# Reading an antibody interface on parvalbumin

An aspartate in an acidic loop of parvalbumin, a small calcium-binding protein, lies where both chains of an antibody Fv meet their target. The helices on either side offer a different surface, with small alanines set among charged and larger nonpolar residues. What kinds of side chain suit such a site?

Target sequence: MSLTSILSADAIDCALKDCQAPDSFSPKKFFQLCGMTKKSPQDVKNIFNILDNDASGFIEEDELKFFLQRFSGGARVLTDKETKAFLAAADDDSDGKIGAEEFQAMVLS

Starting antibody: VH: EVQLVQSGAEVKKPGASVKVSCKASGYIALVLAIHWVRQAPGQGLEWIGGISAHRGRTFYRRKFQGRVTMTADTSTSTVYMELSSLRSEDTAVYYCARKEVFVIGFSYWGQGTLVTVSS VL: DVQVTQSPSSLSASVGDRVTITCRSSESVTDKSGFHWLSWYLHKPGKAPQLLIYEASTRLSGVPDRFSGSGSGTDFTLTISSLQPEDFATYYCQQSKTLTRTFGQGTKVEIK

Folding the sequences together gives this model.
Amino acid sequence: MSLTSILSADAIDCALKDCQAPDSFSPKKFFQLCGMTKKSPQDVKNIFNILDNDASGFIEEDELKFFLQRFSGGARVLTDKETKAFLAAADDDSDGKIGAEEFQAMVLS
Amino acid sequence: EVQLVQSGAEVKKPGASVKVSCKASGYIALVLAIHWVRQAPGQGLEWIGGISAHRGRTFYRRKFQGRVTMTADTSTSTVYMELSSLRSEDTAVYYCARKEVFVIGFSYWGQGTLVTVSS
Amino acid sequence: DVQVTQSPSSLSASVGDRVTITCRSSESVTDKSGFHWLSWYLHKPGKAPQLLIYEASTRLSGVPDRFSGSGSGTDFTLTISSLQPEDFATYYCQQSKTLTRTFGQGTKVEIK
């Protein structure tokens, strides 16, 4: 299953353009612009599983910085500050990971 | 929206135990950890510990290790904090608290539970 | 545990005054990415604490702009630019860089 089977390619392009500048990425705004916020919980879980490249059940900090590249191979790497802020948004027990349920909470909050 | 509702006030004798409940409601009720913070009369806020029910983890401030146990019932979205071997200095208002997604501090708080330890 | 110390412990002020409270930690609560693991709370007797500011300077939605935070590393400041009647309370900073969260001892802001 691919991201474009769930999300509009035009919406993805719009979301990526909105955060092209370093330190301009907002996870909440990105989820809205790419249409994730309007998807069912199951669709969001399917998106998480696509993003979880090694099928570990978690997105870790060293993977998270490549978040935008999962949507387009030419997208920029997140800055360290953006990556930390993204991780900190849901990681409350300091294990450095985002699980499927935390991801779903961020998207559908 | 997230709401945290705690059990009612308790009066205990020294040496007893108390178990305070915190029922979380809302979409992400126990996805993030529930923390416990207390305030004794005339004192500041003191973090006790927390429970991540989803991750199966508890973490306690060293001062309370051995006297505190936190548990969860995910079917009712309720966490419990049990404090044993009570002393008068454990008299305090006990709060459960949780962050919201995208916020680093505790933005959701229970109403507080007064625990009074007196002979 | 990371020790967190506030200054002053208490102060008296009038409505309209500018109030400054400092928070110092025993080790840096700013990580290498520049992320500040420091938050500020307001607490009134009989009520639950209220988060005001997180990541040193970010106001929680609904918090008036007279509250501002600044600082990095081990030194942080909360400023109330023009004190209002509802601002008389005890203020706490909190670090969350470590798993064990620690609060400052509090700063009580009283009406003069």
């Amino acid at each position: 299953m691919s991201l474009t089977s769930i999300l509009s390619a035009d919406a993805i392009d719009c979301a990526l353009k909105d955060c092209q500048a370093p330190d301009s990425f907002s996870p909440k705004k990105f989820f809205q612009l790419c249409g994730m916020t309007k998807k069912s919980p199951q669709d969001v879980k399917n998106i998480f599983n696509i993003l979880d490249n090694d099928a570990s059940g978690f997105i870790e900090e060293d993977e998270l910085k490549f978040f935008l590249q999962r949507f387009s191979g030419g997208a920029r790497v997140l800055t360290d500050k953006e990556t930390k802020a993204f991780l900190a948004a849901a990681d409350d027990d300091s294990d450095g990971k985002i699980g499927a349920e935390e991801f779903q909470a961020m998207v559908l909050s | 929206e997230v709401q945290l509702v705690q059990s009612g006030a308790e009066v205990k004798k020294p040496g007893a135990s108390v178990k305070v409940s915190c029922k979380a409601s809302g979409y992400i009720a126990l996805v993030l950890a529930i923390h416990w913070v207390r305030q004794a009369p005339g004192q500041g806020l003191e973090w006790i510990g927390g429970i991540s029910a989803h991750r199966g983890r508890t973490f306690y401030r060293r001062k309370f290790q051995g006297r505190v146990t936190m548990t969860a019932d995910t079917s009712t979205s309720t966490v419990y904090m049990e404090l044993s071997s009570l002393r008068s200095e454990d008299t305090a208002v006990y709060y459960c608290a949780r962050k919201e997604v995208f916020v680093i501090g505790f933005s959701y708080w229970g109403q507080g539970t007064l625990v009074t330890v007196s002979s | 545990d990371v020790q967190v110390t506030q200054s002053p412990s208490s102060l008296s002020a009038s409505v309209g005054d500018r109030v400054t409270i400092t928070c110092r930690s025993s080790e840096s609560v700013t990580d290498k990415s520049g992320f500040h693991w420091l938050s500020w709370y307001l607490h009134k007797p009989g009520k639950a604490p209220q988060l005001l500011i997180y990541e040193a300077s970010t106001r929680l939605s609904g918090v008036p702009d007279r509250f501002s935070g600044s600082g990095s590393g081990t030194d942080f400041t909360l400023t109330i630019s023009s004190l209002q009647p509802e601002d008389f309370a005890t203020y706490y900073c909190q670090q969350s860089k470590t798993l064990t969260r620690t609060f400052g001892q509090g700063t009580k802001v009283e009406i003069k």

Every structure and every effect on binding described here is computed rather than measured. The prefixes H: and L: mark the antibody's heavy and light chains, and residues without a prefix belong to parvalbumin. Numbering runs sequentially along each chain. Each round is compared with the baseline, the best design up to that point.

## The acidic loop and its flanking helices

Round 1. H:L32 rests against A90, while H:H54 touches E101 and hydrogen-bonds to it. What happens with H:L32N and H:H54K together?

Result: The pair is predicted to be severely damaging, and the antibody can no longer be placed reliably on the target. Putting a polar amide beside an alanine may be costly, as may replacing the histidine, but the two effects cannot be separated.

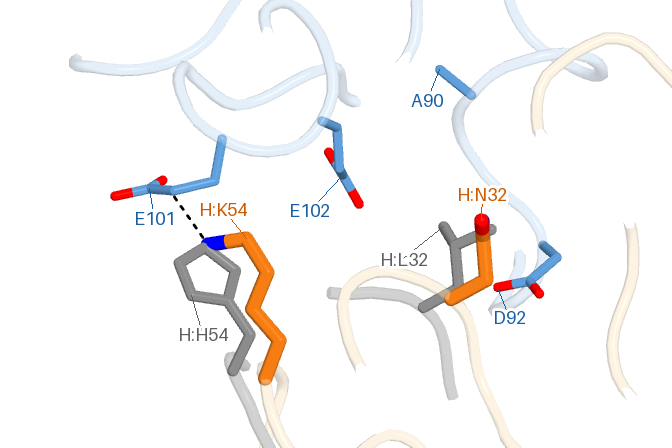
H:L32N and H:H54K near A90, D92, E101 and E102, with old side chains gray, new ones orange and target residues blue. Here and below, any dashes link polar atoms that lie close in one sampled model; the description keeps to bonds found in a majority of the models.

Round 2. L:F35 lies across K84, A85 and A88, and L:R101 holds D92 through a salt bridge and a hydrogen bond to its backbone. How do L:F35W and L:R101T fare?

Result: By the model, this variant is far less likely to bind, and its position is uncertain. Threonine lacks arginine's charge and reach, and tryptophan may crowd the helix. Either could be responsible.

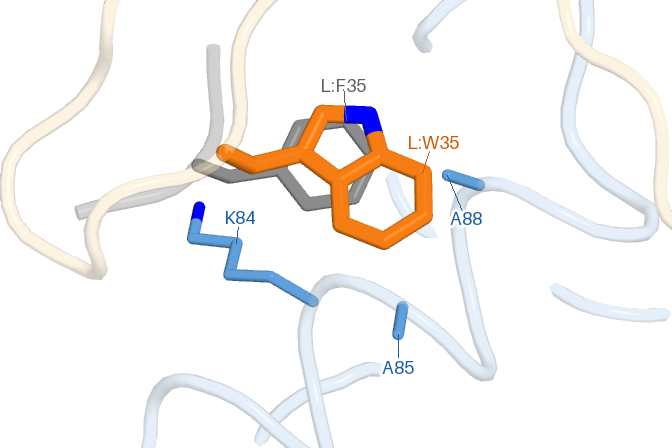
L:F35W beside K84, A85 and A88.

Round 3. H:R55 forms salt bridges with D93, D95 and E102, leans on F58 and hydrogen-bonds to the K97 backbone. What if H:R55M is combined with L:F35V, which removes the ring over K84, A85 and A88?

Result: The combination is computed to be strongly unfavorable, with no dependable binding geometry. Methionine probably leaves the acidic cluster without a countercharge, although valine may also cover the helix poorly.

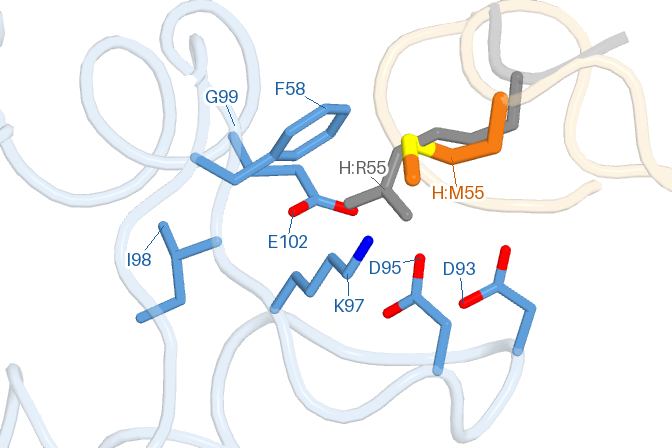
H:R55M among F58, D93, D95, K97 and E102.

Round 4. In CDR-L1, L:S33 touches D80, close to where L:F35 meets K84, A85 and A88. What comes of enlarging both, with L:S33Y and L:F35W?

Result: This is predicted to be highly damaging. No trustworthy complex emerges, so crowding by the larger rings is only a possible explanation.

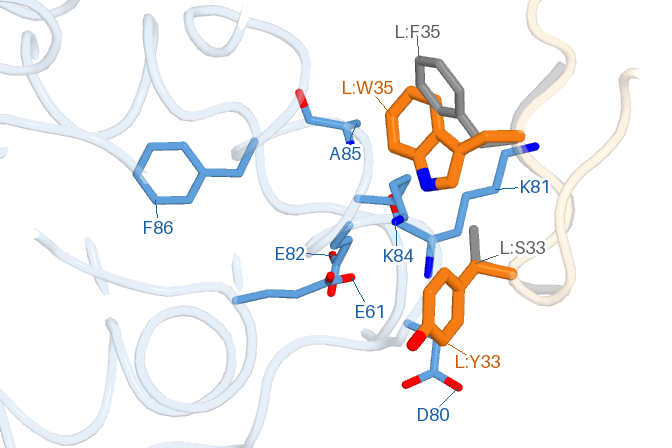
L:S33Y and L:F35W laid onto the baseline's pose, near D80, K81, K84 and A85.

## The heavy-chain loops and their neighbors

Round 5. H:F102, in CDR-H3, nestles among P27, K28, F31, A89 and M106, and its backbone hydrogen-bonds to that of A89. What does H:F102V do on its own?

Result: The model makes the antibody much less likely to bind and finds no convincing placement for it. Being nonpolar is apparently not enough here, perhaps because a short, branched side chain cannot fill the space of a ring.

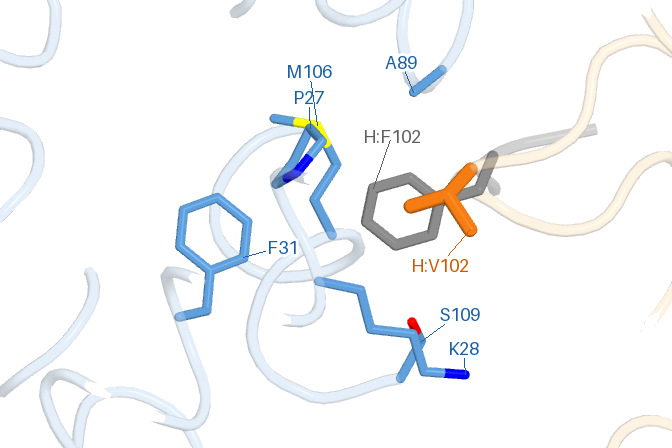
H:F102V among P27, K28, F31, A89 and M106.

Round 6. H:H54 hydrogen-bonds to E101, and H:V101 sits against A105 and M106. Where do H:H54N and H:V101I take the design?

Result: The pair is predicted to be advantageous and enters the baseline. H:N54 still touches E101 but hydrogen-bonds to E102, and H:I101 extends its packing to A90, while H:Y27 loses its hydrogen bond to Q104. Fuller nonpolar packing, the new polar partner or both may explain the gain.

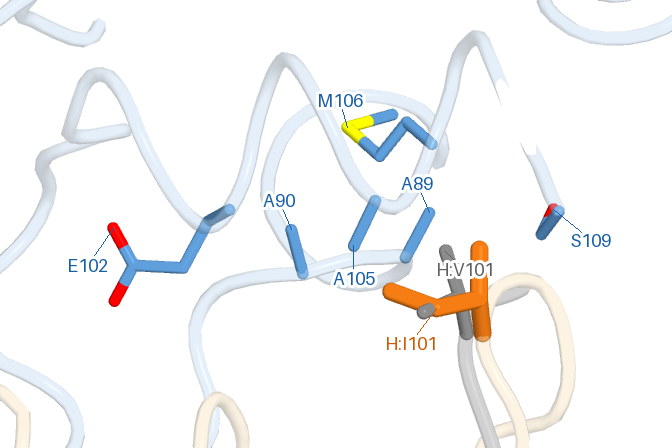
H:V101I near A90, A105 and M106.

Round 7. In this baseline, H:F102 contacts P27, K28, A89 and M106. How does the polar substitution H:F102N compare?

Result: It is computed to be unfavorable. Asparagine keeps the backbone bond to A89 and adds a hydrogen bond to the M106 backbone, but the ring's packing disappears and H:L32 parts from A90. The new bond seems too little to repay that loss.

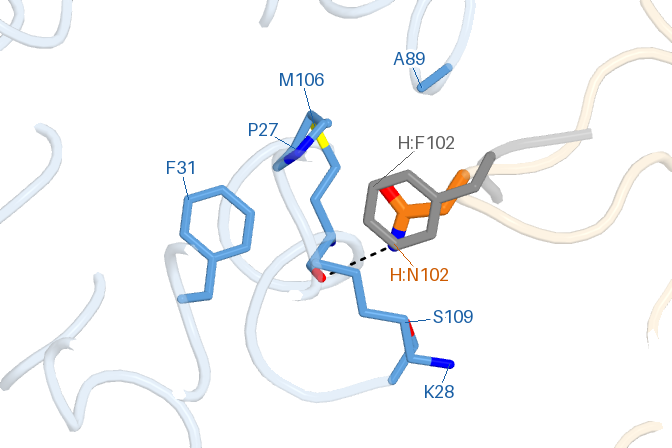
H:F102N with P27, K28, A89 and M106.

Round 8. H:A33 sits against D92, the aspartate that pairs with L:R101. What follows from H:A33Y and L:R101N?

Result: The predicted damage is large, and no reliable arrangement of the complex is found. Tyrosine may be too bulky for the alanine's place, and asparagine cannot supply a salt bridge. The blame cannot be divided between them.

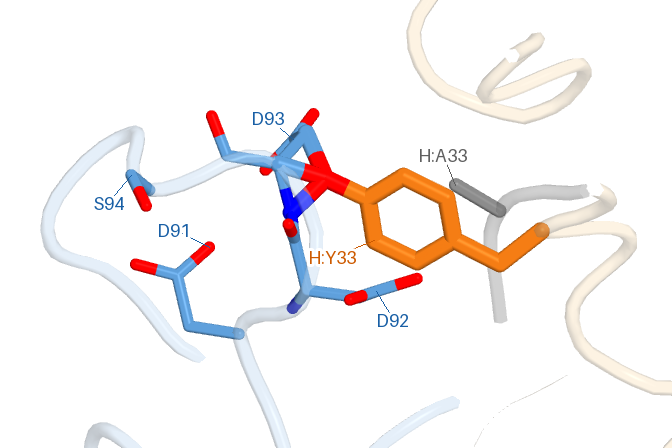
H:A33Y beside D91, D92, D93 and S94.

Round 9. H:R57 forms salt bridges with D93 and D95, and also lies against D93 and bonds to its backbone. H:I104 touches A88. What is the effect of H:R57K with H:I104V?

Result: The pair is predicted to be tolerated, with no clear gain, so the baseline stands. Lysine keeps only the salt bridges, valine still reaches A88, and H:L32 loses contact with A90. Preserving charge and nonpolar character appears to suffice.

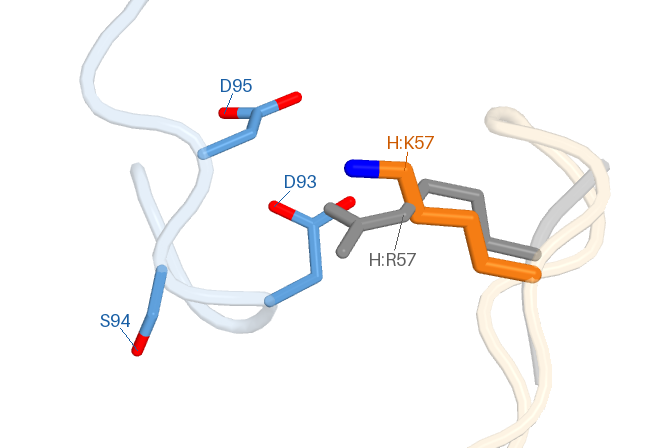
H:R57K near D93, S94 and D95.

Round 10. H:I28 meets A105 on the target's C-terminal helix, while H:E100 only grazes A89. What should we expect of H:I28F and H:E100A?

Result: By the model, the variant is more likely to bind, and both substitutions are carried forward. H:F28 spreads over Q104, A105, L108 and S109, while H:A100 remains at the fringe of A89. H:V31 gains contact with A105, and H:I101 loses A90. The ring's broader coverage is a plausible cause, but removing a negative charge near an acidic site could also help.

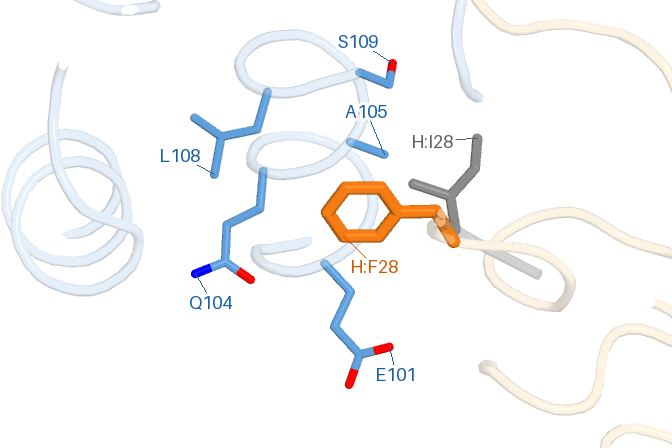
H:I28F alongside Q104, A105, L108 and S109.

## Around D92 and D93

Round 11. H:A33 now makes a backbone hydrogen bond to D92. What happens with H:A33P?

Result: The substitution is computed to be favorable and joins the baseline. Proline has no backbone amide hydrogen to donate, and it packs against D92 instead. Its ring may fit snugly there or hold CDR-H1 in a suitable shape, though the contacts alone do not establish why the trade pays.

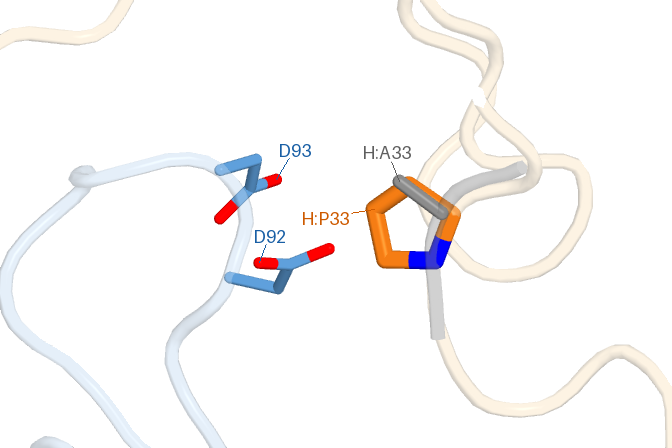
H:A33P next to D92 and D93.

Round 12. H:R57 still pairs with D93 and D95, and H:A100 just brushes A89. How does the design respond to H:R57K and H:A100N?

Result: The model rates it less likely to bind. Lysine retains the salt bridges, but H:N100 finds no lasting partner. The H:N54 bond to E102 is lost, as are the contacts of H:Y27 with L108 and H:I104 with A88. Since lysine is tolerated in round 9, suspicion falls on asparagine, although it is not tested alone.

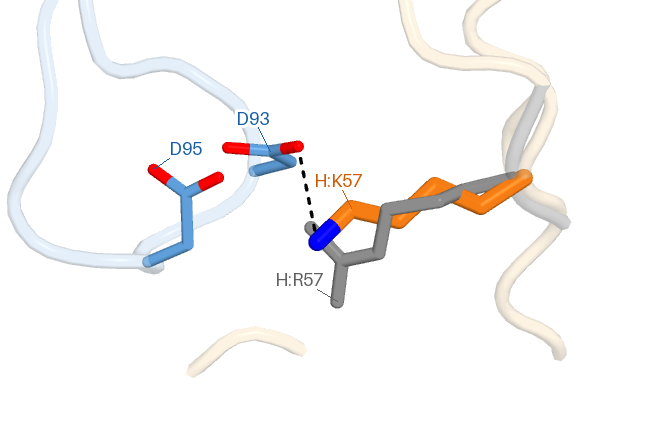
H:R57K facing D93 and D95.

Round 13. What if H:R57N removes the charge behind those salt bridges to D93 and D95 altogether?

Result: The substitution is predicted to be tolerated, and the baseline is unchanged. Asparagine hardly reaches D93, yet the design fares about as well. Perhaps H:R55 already supplies the charge this part of the loop needs. A salt bridge in a structure need not contribute much.

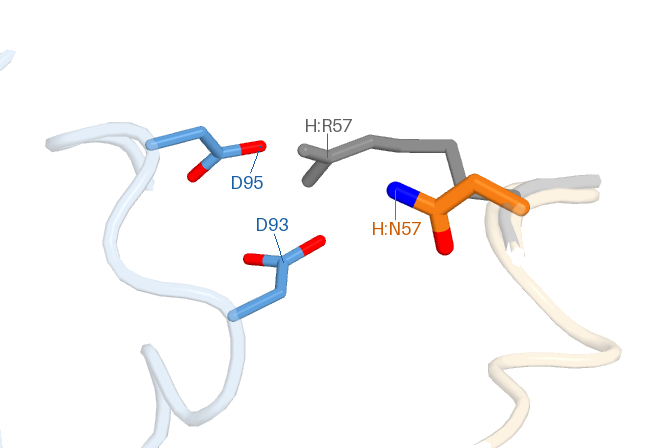
H:R57N facing D93 and D95.

## The light-chain contacts and CDR-H3

Round 14. L:S33 touches D80, and L:F35 covers K84, A85 and A88. What do L:S33Y and L:F35Y do together?

Result: They are computed to be unfavorable. L:Y33 reaches D80, K81 and K84, but L:Y35 keeps only A85. Both L:D31 and L:W37 lose K84, and H:I104 loses A88. The tyrosines seem to win local contact at the expense of the wider fit along this helix.

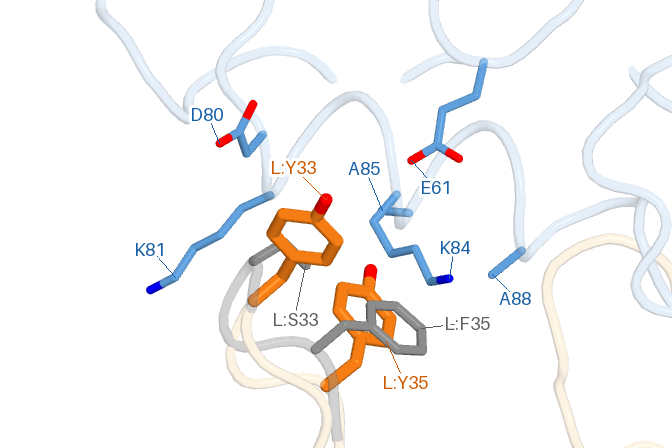
L:S33Y and L:F35Y near D80, K81, K84, A85 and A88.

Round 15. L:D31 lies against K84. How does the charge reversal L:D31R play out?

Result: It is predicted to be very damaging. Arginine makes no stable contact with the target, L:W37 loses K84, and H:N54 loses its bond to E102. Repulsion from the lysine is a likely cause, possibly with added bulk.

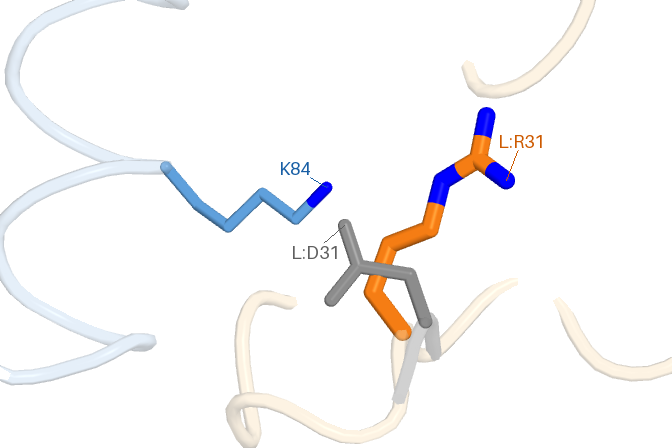
L:D31R beside K84.

Round 16. L:R101 engages both the charge and the backbone of D92. What does L:R101H change?

Result: The antibody is less likely to bind, by the model. Histidine has no persistent target contact, and H:I104 comes away from A88. Like the threonine and asparagine tried here in pairs, it probably lacks the length and steady positive charge that suit D92.

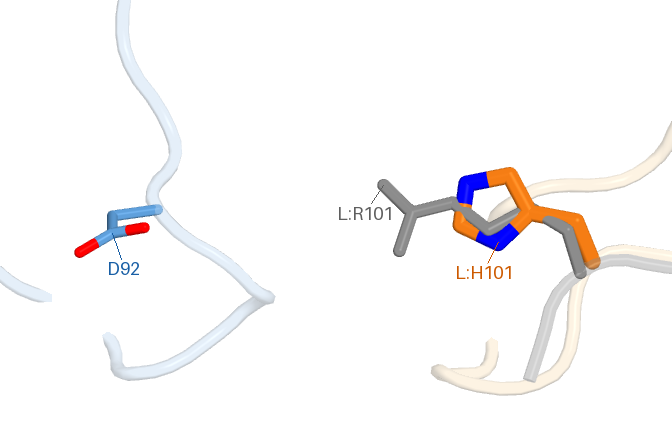
L:R101H beside D92.

Round 17. H:F102 still rests among P27, K28, A89 and M106. How does H:F102H fare?

Result: Histidine is predicted to be tolerated, though it does not displace the baseline. It packs against K28 and M106, keeps the backbone bond to A89 and hydrogen-bonds to the M106 backbone. Elsewhere, H:K99 gains A90 and H:Y27 loses L108. Set beside valine and asparagine, this suggests that a flat aromatic ring matters more here than nonpolar character alone.

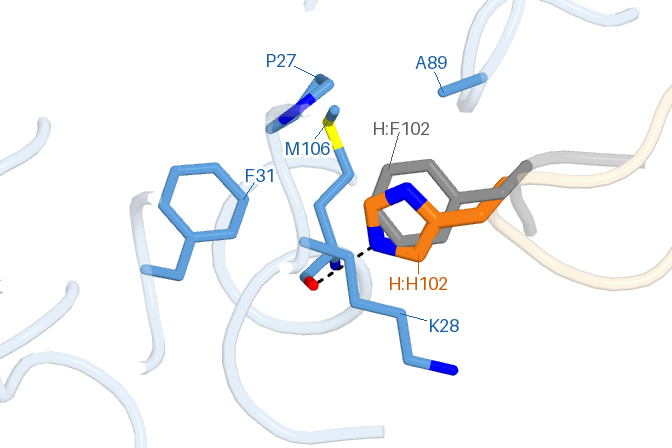
H:F102H among P27, K28, F31, A89 and M106.

## The whole interface

The best design is the baseline from round 11, carrying H:I28F, H:A33P, H:H54N, H:E100A and H:V101I. By the model, it is far more likely to bind than the start, and its interface is predicted with confidence.

Its sequence: VH: EVQLVQSGAEVKKPGASVKVSCKASGYFALVLPIHWVRQAPGQGLEWIGGISANRGRTFYRRKFQGRVTMTADTSTSTVYMELSSLRSEDTAVYYCARKAIFVIGFSYWGQGTLVTVSS VL: DVQVTQSPSSLSASVGDRVTITCRSSESVTDKSGFHWLSWYLHKPGKAPQLLIYEASTRLSGVPDRFSGSGSGTDFTLTISSLQPEDFATYYCQQSKTLTRTFGQGTKVEIK

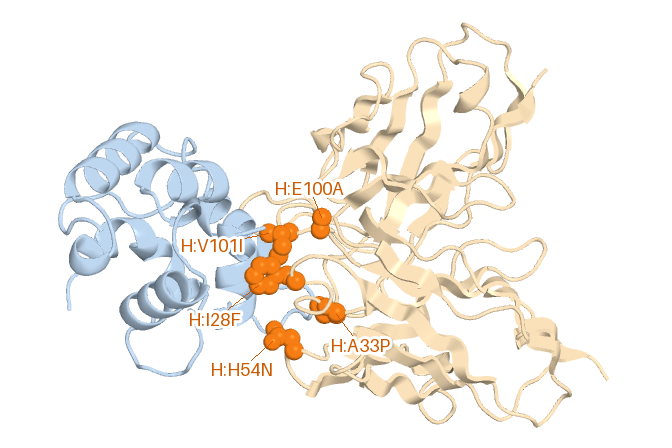
The final complex, with parvalbumin pale blue, the antibody pale orange and side chains that differ from the start as orange spheres.

So what does parvalbumin want from a binder? At the acidic loop, the predictions favor long, positive side chains in particular places: L:R101 at D92 and probably H:R55 at D93, D95 and E102, though the latter is changed only in a pair. The charge of H:R57 appears dispensable. Beside D92, H:P33 is preferred to alanine.

On the helices, they favor an aromatic ring at H:102, either phenylalanine or histidine, and the acidic L:D31 beside K84. They also favor H:F28 with H:A100, and H:I101 with H:N54. Both pairs extend nonpolar packing, but the credit within each remains shared.

The predictions argue against small side chains without a ring at H:102, arginine at L:31 and shorter residues at L:101. Every pair that replaces L:F35 fares worse, including those with tyrosine at L:33, so keeping phenylalanine and serine there is the cautious choice.